An exposed-loop motif marked this site would be an assumption about burial, but its sequence was plain: a tyrosine flanked by two phenylalanines, in a loop between helices of the target, a DUF86 domain-containing protein. The starting design was a 94-residue minibinder that met this loop and the neighboring helices with two helices of its own. All structures and binding effects described here were computed, and none was measured.

Target sequence: MRDNKLYLKDILDAMSAIERFVEGVDFENFKNNDEKSSAVIKKFEIIGEAAKNIPEDIRQMYPDVPWKEMSMFRDKLVHFYFGMKYEIIWATIKDVIPQLKPVIRKILDDLEAGK

Starting binder sequence: GEEELEELEELLRELVELAFELIDKIFEAARKGKISLSEAFSLFRDVVIEVSETGDEYEEAVEKGPGEEEIEKLREKVEELIEAAKEKIEAFDQ

Predicted structure:
């Protein structure tokens, strides 16, 4: 119970960090800024690792959440062929993170309210 | 040879661009309620895995120096993935 709130908070913090890292940044600047792109990649690794540690009982309580797909952020997303990974990572930042972050926040809010 | 690998790399870049577009379409459909968020993530996972594994095959081919038959099989696979991606994008545009 307590460890899943910690992992959920780690996921949210990493997503927020990604959003801050790319605020006002376009794809060309993201791809050509090694410090920024590497920082984002590290945050995706944190998300994927934290998602692997979410207990099965929580996963079953929220079966519509893509827990397996979030674990992929560590195992597949950062494993892409050089030069190709930036496009898929950028799509994940732009399209996936905004859809997933509110879902994770809702779960954390529910757990903090004692549900 | 090198010419065949260069042509294959061009096809891989096209596949990645289509994957990028397909991911946009998937999550637009989810935002509009046409598919569930769970379905969107499942489709997203499929796209990422297919592109990642195909890229890994290409990197191995470049590193090992593959025969003509191995290059041709990979090219055929990439062409099939490109066509499938185009069909899925068109389906979302309908």
């Amino acid at each position: 119970m307590r460890d899943n709130k910690l992992y959920l908070k780690d996921i949210l913090d990493a997503m927020s960090a990604i959003e801050r890292f790319v605020e006002g940044v376009d794809f060309e600047n993201f791809k050509n800024n090694d410090e920024k792109s590497s920082a984002v990649i590290k945050k995706f690794e944190i998300i994927g690792e934290a998602a692997k540690n979410i207990p099965e009982d929580i996963r079953q309580m929220y079966p519509d959440v893509p827990w397996k797909e979030m674990s992929m952020f560590r195992d597949k997303l950062v494993h892409f062929y050089f030069g190709m990974k930036y496009e898929i990572i950028w799509a994940t930042i732009k399209d996936v993170i905004p859809q997933l972050k509110p879902v994770i926040r809702k779960i954390l809010d529910d757990l903090e309210a004692g549900k | 040879g090198e010419e065949e690998l260069e042509e294959l790399e061009e096809l891989l870049r096209e596949l990645v661009e289509l994957a990028f577009e397909l991911i946009d379409k998937i999550f637009e459909a989810a935002r509009k309620g046409k598919i569930s968020l769970s379905e969107a993530f499942s489709l997203f996972r499929d796209v990422v895995i297919e592109v990642s594994e195909t890229g890994d095959e290409y990197e191995e081919a470049v590193e090992k120096g593959p025969g003509e038959e191995e290059i041709e099989k990979l090219r055929e696979k990439v062409e099939e993935l490109i066509e499938a991606a185009k069909e899925k994008i068109e389906a979302f545009d309908q």

Each mutant was made from, and compared with, the best design up to that point, called the template. All substitutions were in the binder.

## Mutant 1: F27M

Binder Phe27, in helix 1, rested on target Asp95 and Val96. F27M was predicted to bind worse, and the starting design remained the template. No reliable pose emerged, so a need for the broad, rigid ring could only be inferred.

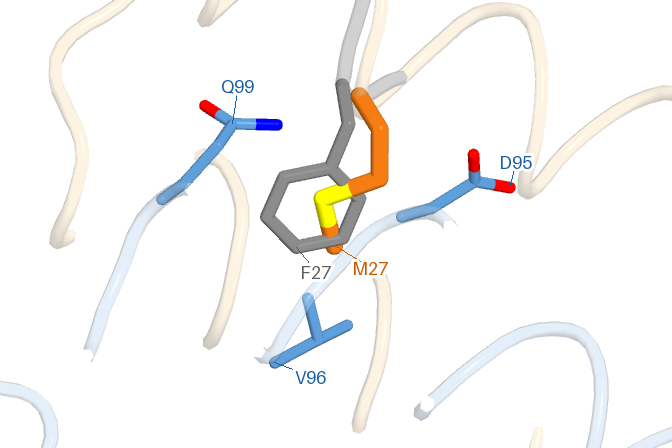
F27M beside target Asp95, Val96 and Gln99, with the old side chain gray, the new one orange and target residues blue. The close-ups each come from a single predicted structure, whose polar contacts are dashed; some don't hold up in repeat predictions, and the text doesn't count them.

## Mutant 2: F20R+F41M

In helix 1, binder Phe20 lay against target Trp90 and Ala91; in helix 2, Phe41 touched target Pro66, Glu69, Val96 and Leu100. Predicted affinity was much higher, and this mutant became the template. Met41 kept the same partners, while Arg20 grazed target Glu87, Ile88 and Ala91. Binder Phe27 gained a backbone hydrogen bond to target Gln99. Flexible methionine may have fitted its patch better, and arginine may have suited the nearby acid, but their effects were not separated.

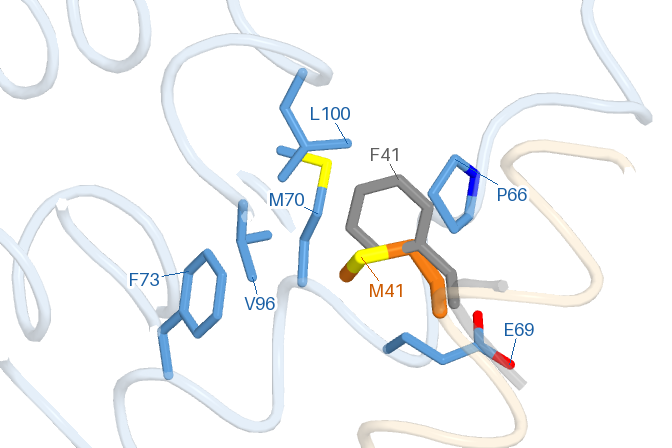
F41M among target Pro66, Glu69, Met70, Phe73, Val96 and Leu100.

## Mutant 3: E9Q+R20N

Binder Glu9, early in helix 1, contacted target Phe82, and Arg20 lightly touched target Glu87, Ile88 and Ala91. The pair was predicted to be deleterious and was dropped. Gln9 only brushed Phe82, Asn20 contacted just Glu87, and binder Phe44 lost target Phe73. Removing a long, positive side chain near Glu87 was one plausible cost.

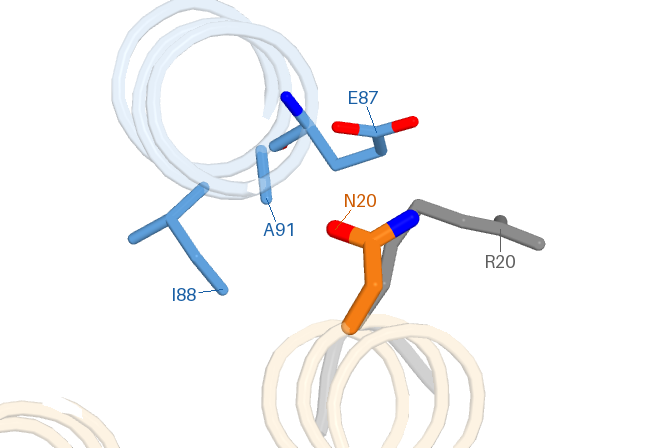
R20N with target Glu87, Ile88 and Ala91.

## Mutant 4: R45P

Binder Arg45, in helix 2, lay along target Glu69 and Met72, close to the like-charged Lys68. With proline there, predicted affinity was far lower, and the template stood. The complex could not be modelled with confidence. Proline lacks a backbone NH, so it probably disturbed the helix as well as removing arginine's reach.

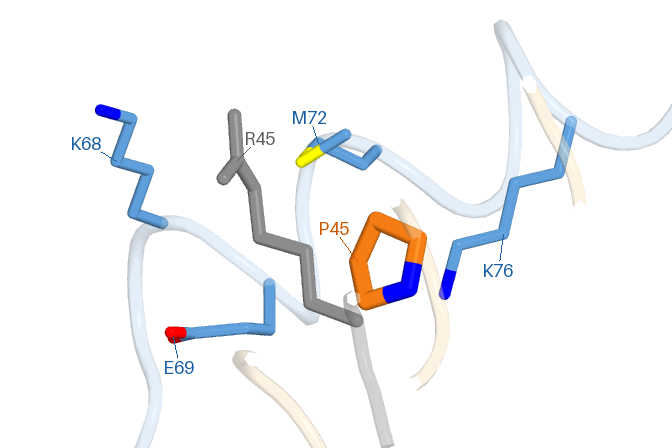
R45P near target Lys68, Glu69, Met72 and Lys76.

## Mutant 5: L12K+L37V

Binder Leu12, in helix 1, touched target Phe82, and Leu37, in helix 2, touched target Gln99 and Leu100. This mutant was predicted to bind worse and was set aside. Both new residues kept those partners, but binder Val16 lost target Glu87, Ile23 lost Ala91, and Phe27 lost its hydrogen bond. Other contacts formed, suggesting a resettled interface with no obvious single cause.

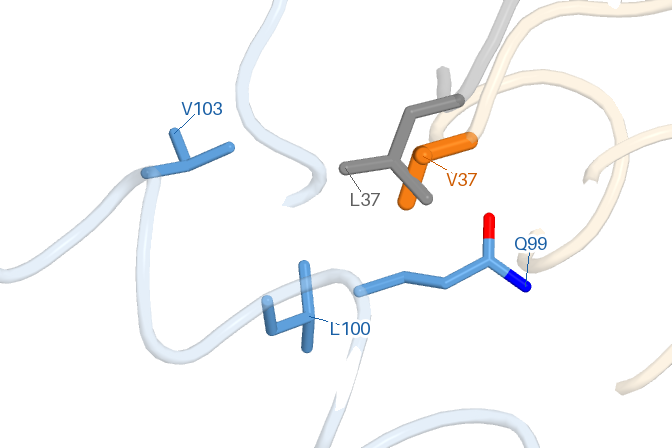
L37V beside target Gln99, Leu100 and Val103.

## Mutant 6: F44Q+R45F

Binder Phe44 sat in helix 2 against target Met72, Phe73, Thr92 and Val96, with Arg45 beside it on target Glu69 and Met72. The combination was predicted to be strongly deleterious, leaving the template unchanged. The pose shifted: Gln44 touched only target Ile88, and Phe45 met target Glu69, Phe73, Lys76 and Ile88. A polar amide likely suited the largely hydrophobic patch poorly, and a ring one position along did not compensate.

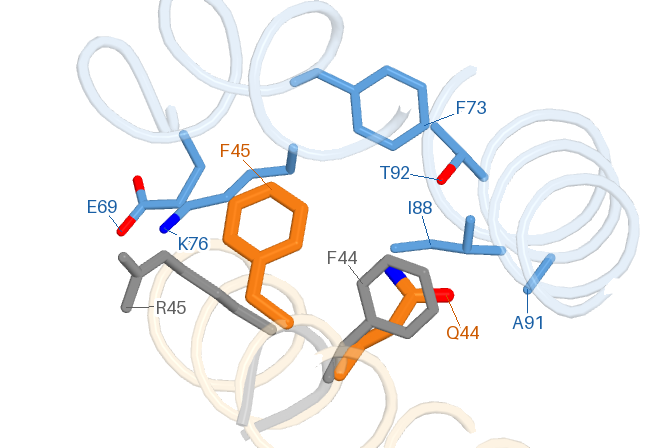
F44Q+R45F near target Glu69, Phe73, Lys76, Ile88, Ala91 and Thr92, with the old binder laid onto the new pose.

## Mutant 7: R13M+A30Q+E59Q

In helix 1, binder Arg13 grazed target Phe82 and Ala30 grazed target Gln99. Glu59, in helix 2, contacted target Tyr81 and Phe82 and hydrogen-bonded to the latter's backbone. Predicted affinity was higher, and all three substitutions entered the template. Met13 settled on target Gly83 and Met84, Gln30 hydrogen-bonded to Gln99, and Gln59 kept only Tyr81, which gained a hydrogen bond from binder Glu9. Fuller contact at positions 13 and 30 may have outweighed the loss of the hydrogen bonds made by Glu59 and Phe27.

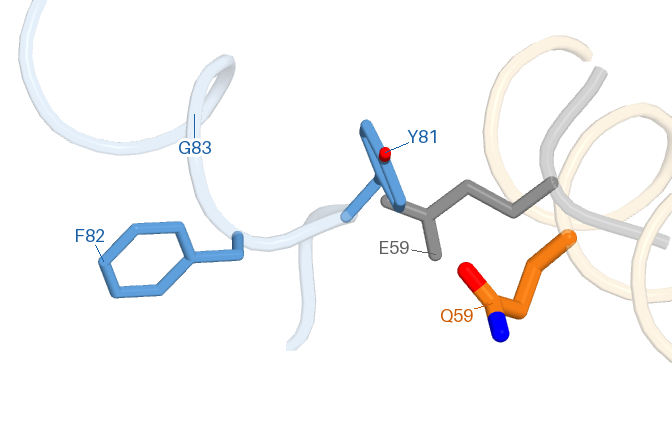
E59Q at target Tyr81, Phe82 and Gly83.

## Mutant 8: A19V+R20N+L37R

Binder Ala19, in helix 1, lightly touched target Ile88, and Leu37 rested on target Gln99. Arg20 now contacted the target's own Phe27 and formed a salt bridge with target Glu87. The mutant was predicted to bind much worse and was not kept. Val19 found no stable partner, Arg37 stayed on Gln99, and Asn20 touched Glu87 without the salt bridge. Losing that charge pair probably contributed, consistent with mutant 3.

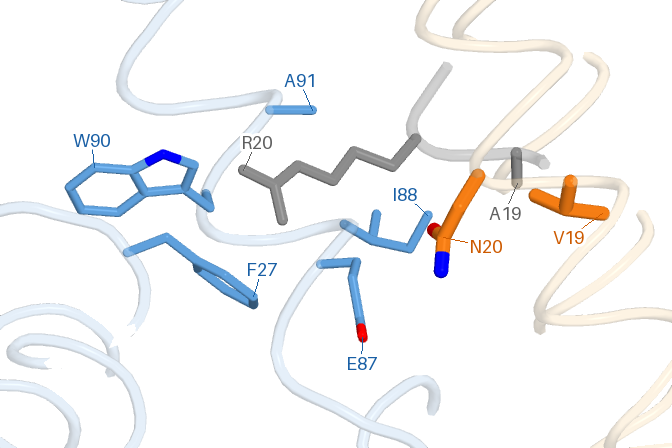
A19V+R20N with target Phe27, Glu87, Ile88, Trp90 and Ala91.

## Mutant 9: R45I

Binder Arg45 still lay on target Glu69 and Met72, near Lys68. Isoleucine was predicted to be strongly deleterious, so arginine stayed. Ile45 kept both partners and added target Phe73, but the pose moved and binder Glu9 lost its hydrogen bond to target Tyr81. Arginine's long, charged side chain may have helped position the helix beside Glu69.

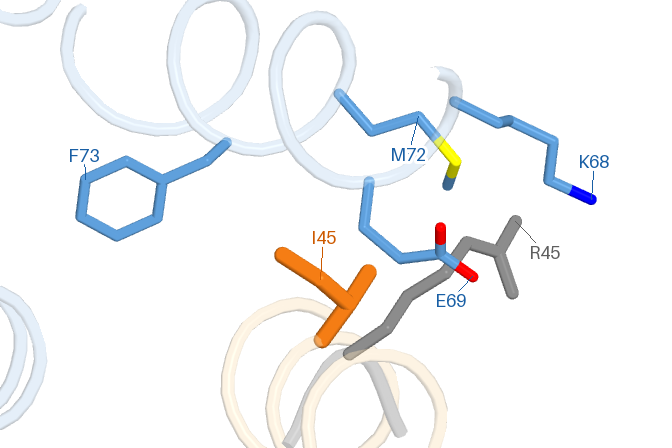
R45I with target Lys68, Glu69, Met72 and Phe73.

## Mutant 10: M13G+F44L

Binder Met13 covered target Gly83 and Met84, while Phe44 spanned target Met72, Phe73, Thr92 and Val96. Predicted affinity was far lower, and the template was retained. Gly13 made no lasting contact, Leu44 reached only Met72, and the salt bridge from binder Arg20 disappeared. Leucine was probably too small to replace the ring, and glycine may also have loosened helix 1.

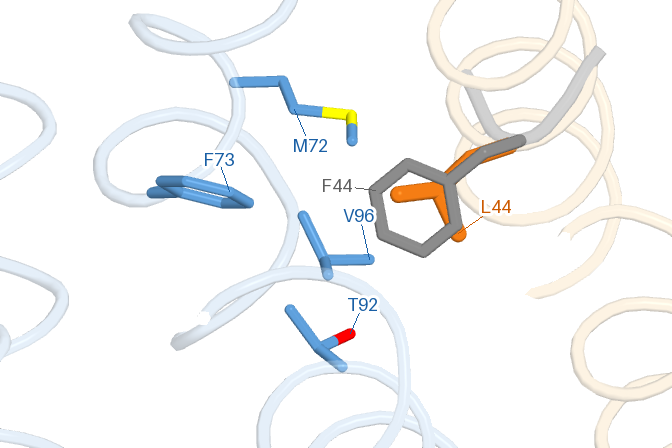
F44L facing target Met72, Phe73, Thr92 and Val96.

## Mutant 11: R45V

Valine replaced binder Arg45 over target Glu69 and Met72. The mutant was predicted to bind far worse and was discarded. Val45 touched the same residues, yet the pose shifted and the hydrogen bond to target Tyr81 broke. As with isoleucine, a short, β-branched side chain appeared unable to do arginine's job, despite removing the like charge near target Lys68.

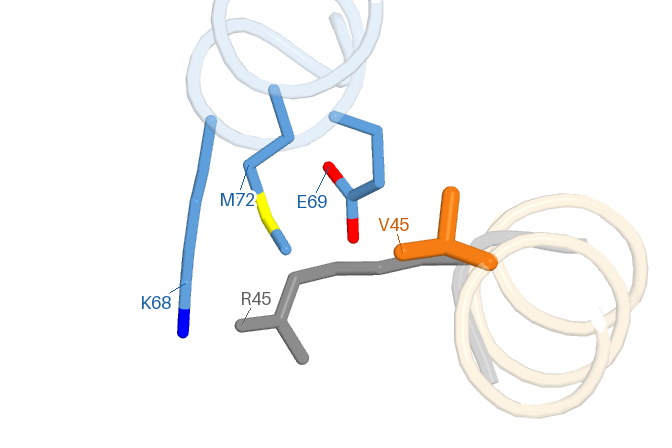
R45V with target Lys68, Glu69 and Met72.

## Mutant 12: D24K

Binder Asp24, in helix 1, sat close to another acid, target Asp95. D24K was predicted to be beneficial and was carried forward. Lys24 lay against Asp95, and binder Phe27 gained contact with target Gln99, although the hydrogen bonds from binder Glu9 and Gln30 were lost. No salt bridge appeared, so relief of charge repulsion was the likeliest explanation.

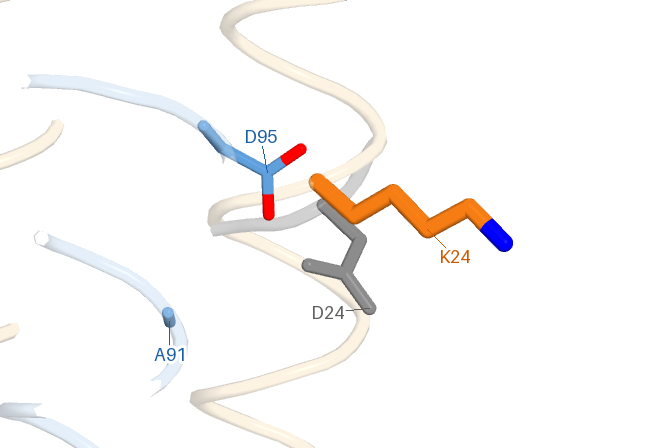
D24K beside target Ala91 and Asp95.

## Mutant 13: R20W+F44K+V48Q

Binder Arg20 paired with target Glu87 and touched target Phe27 and Ala91. In helix 2, Phe44 occupied its patch around target Phe73, and Val48 touched target Met72 and Phe80. Predicted affinity was much lower, and the template did not change. No credible pose was obtained. Removing the salt bridge and placing charged or polar groups against nonpolar surface could each have contributed.

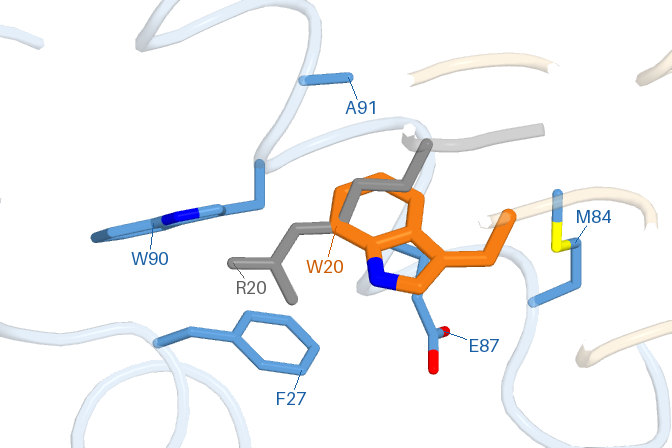
R20W near target Phe27, Met84, Glu87, Trp90 and Ala91.

## Mutant 14: V16K+Q30E+V51A

In helix 1, binder Val16 contacted target Met84, Glu87 and Ile88, and Gln30 contacted target Gln99; Val51, in helix 2, grazed Met84. The set was predicted to be strongly deleterious and was rejected. In a shifted pose, Lys16 hydrogen-bonded to the backbone of target Phe82, Glu30 hydrogen-bonded to Gln99, and Ala51 brushed Phe82. Binder Ile23 lost target Ile88 and Ala91. Lysine may have been too large for position 16, displacing helix 1.

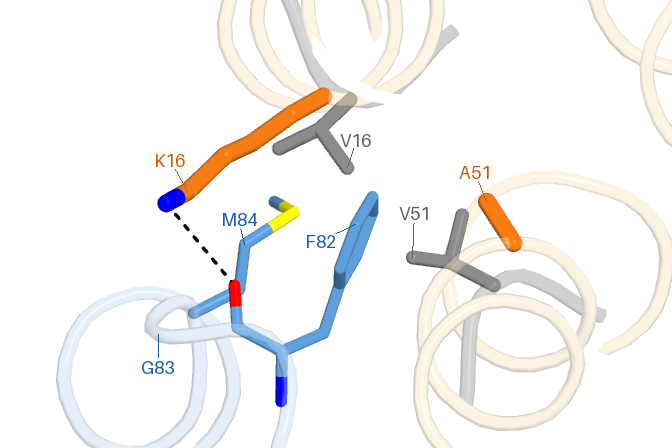
V16K+V51A near target Phe82, Gly83 and Met84, with the old binder laid onto the new pose.

## Mutant 15: V16A+E17R

Binder Val16 touched target Met84, Glu87 and Ile88, and neighboring Glu17 lay near the like-charged Glu87. This mutant was predicted to bind better and became the template. Ala16 kept Met84 and Glu87, Arg17 contacted Glu87, and binder Met13 regained target Gly83 and Met84. Charge reversal probably eased repulsion, and alanine may have allowed a closer approach, though neither was tested alone.

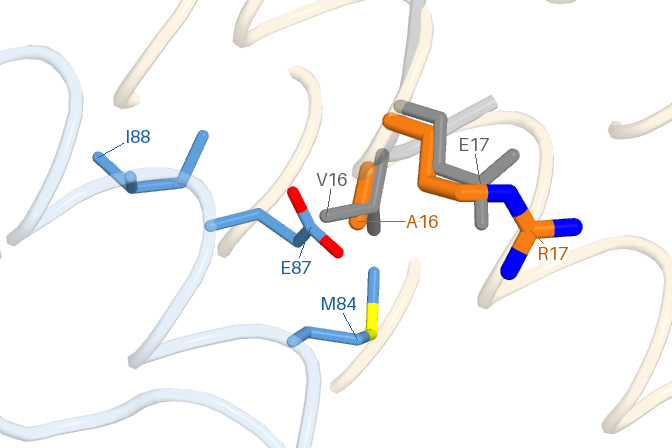
V16A+E17R with target Met84, Glu87 and Ile88.

## Mutant 16: A16H+F27I

Binder Ala16 touched target Met84 and Glu87, and binder Phe27 spanned target Asp95, Val96 and Gln99. Predicted affinity was far lower, so the template was kept. His16 met target Phe82 and Met84, Ile27 retained only Asp95, and binder Met13 lost Gly83 and Met84. Crowding at position 16 and reduced coverage at position 27 were both plausible causes.

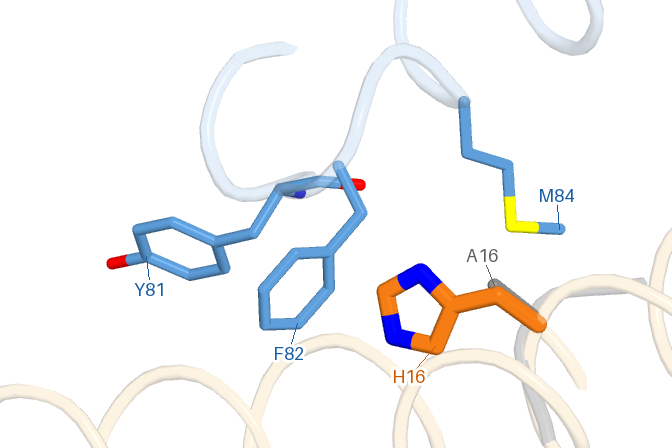
A16H near target Tyr81, Phe82 and Met84, with the old binder laid onto the new pose.

## The resulting design

Mutant 15 was the best overall, carrying R13M+V16A+E17R+F20R+D24K+A30Q+F41M+E59Q. It was predicted to bind far better than the starting design, with a confidently modelled interface.

Final binder sequence: GEEELEELEELLMELARLARELIKKIFEAQRKGKISLSEAMSLFRDVVIEVSETGDEYQEAVEKGPGEEEIEKLREKVEELIEAAKEKIEAFDQ

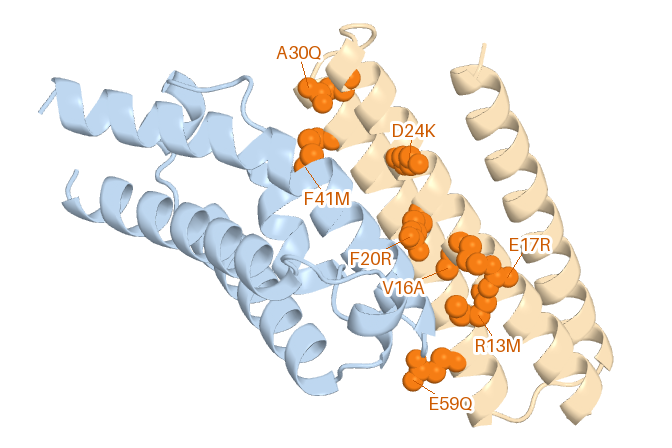
The whole final complex, with the target pale blue, the binder pale orange and side chains that differ from the start as orange spheres.

The predictions favored a hydrophobic center: binder Phe44 on target Met72, Phe73, Thr92 and Val96, Met41 on target Pro66, Val96 and Leu100, and Phe27 on target Asp95, Val96 and Gln99. Along helix 1, they favored positive side chains facing the target's acids, with Arg17 and Arg20 at Glu87 and Lys24 at Asp95. Binder Arg45, on target Glu69 and Met72, was preferred to every replacement tried.

At the target's loop, the favored design placed Met13 on Gly83 and Met84, with a small residue nearby at position 16. Binder Val48, Val51 and Ser52 covered target Phe80, while Glu9, Tyr58 and Gln59 met Tyr81. The changes to avoid, though several were tested only in combination, were acids facing target Glu87 or Asp95, nonaromatic residues at binder positions 27 and 44, bulk at 16, loss of arginine at 20, and proline or hydrophobic residues at 45.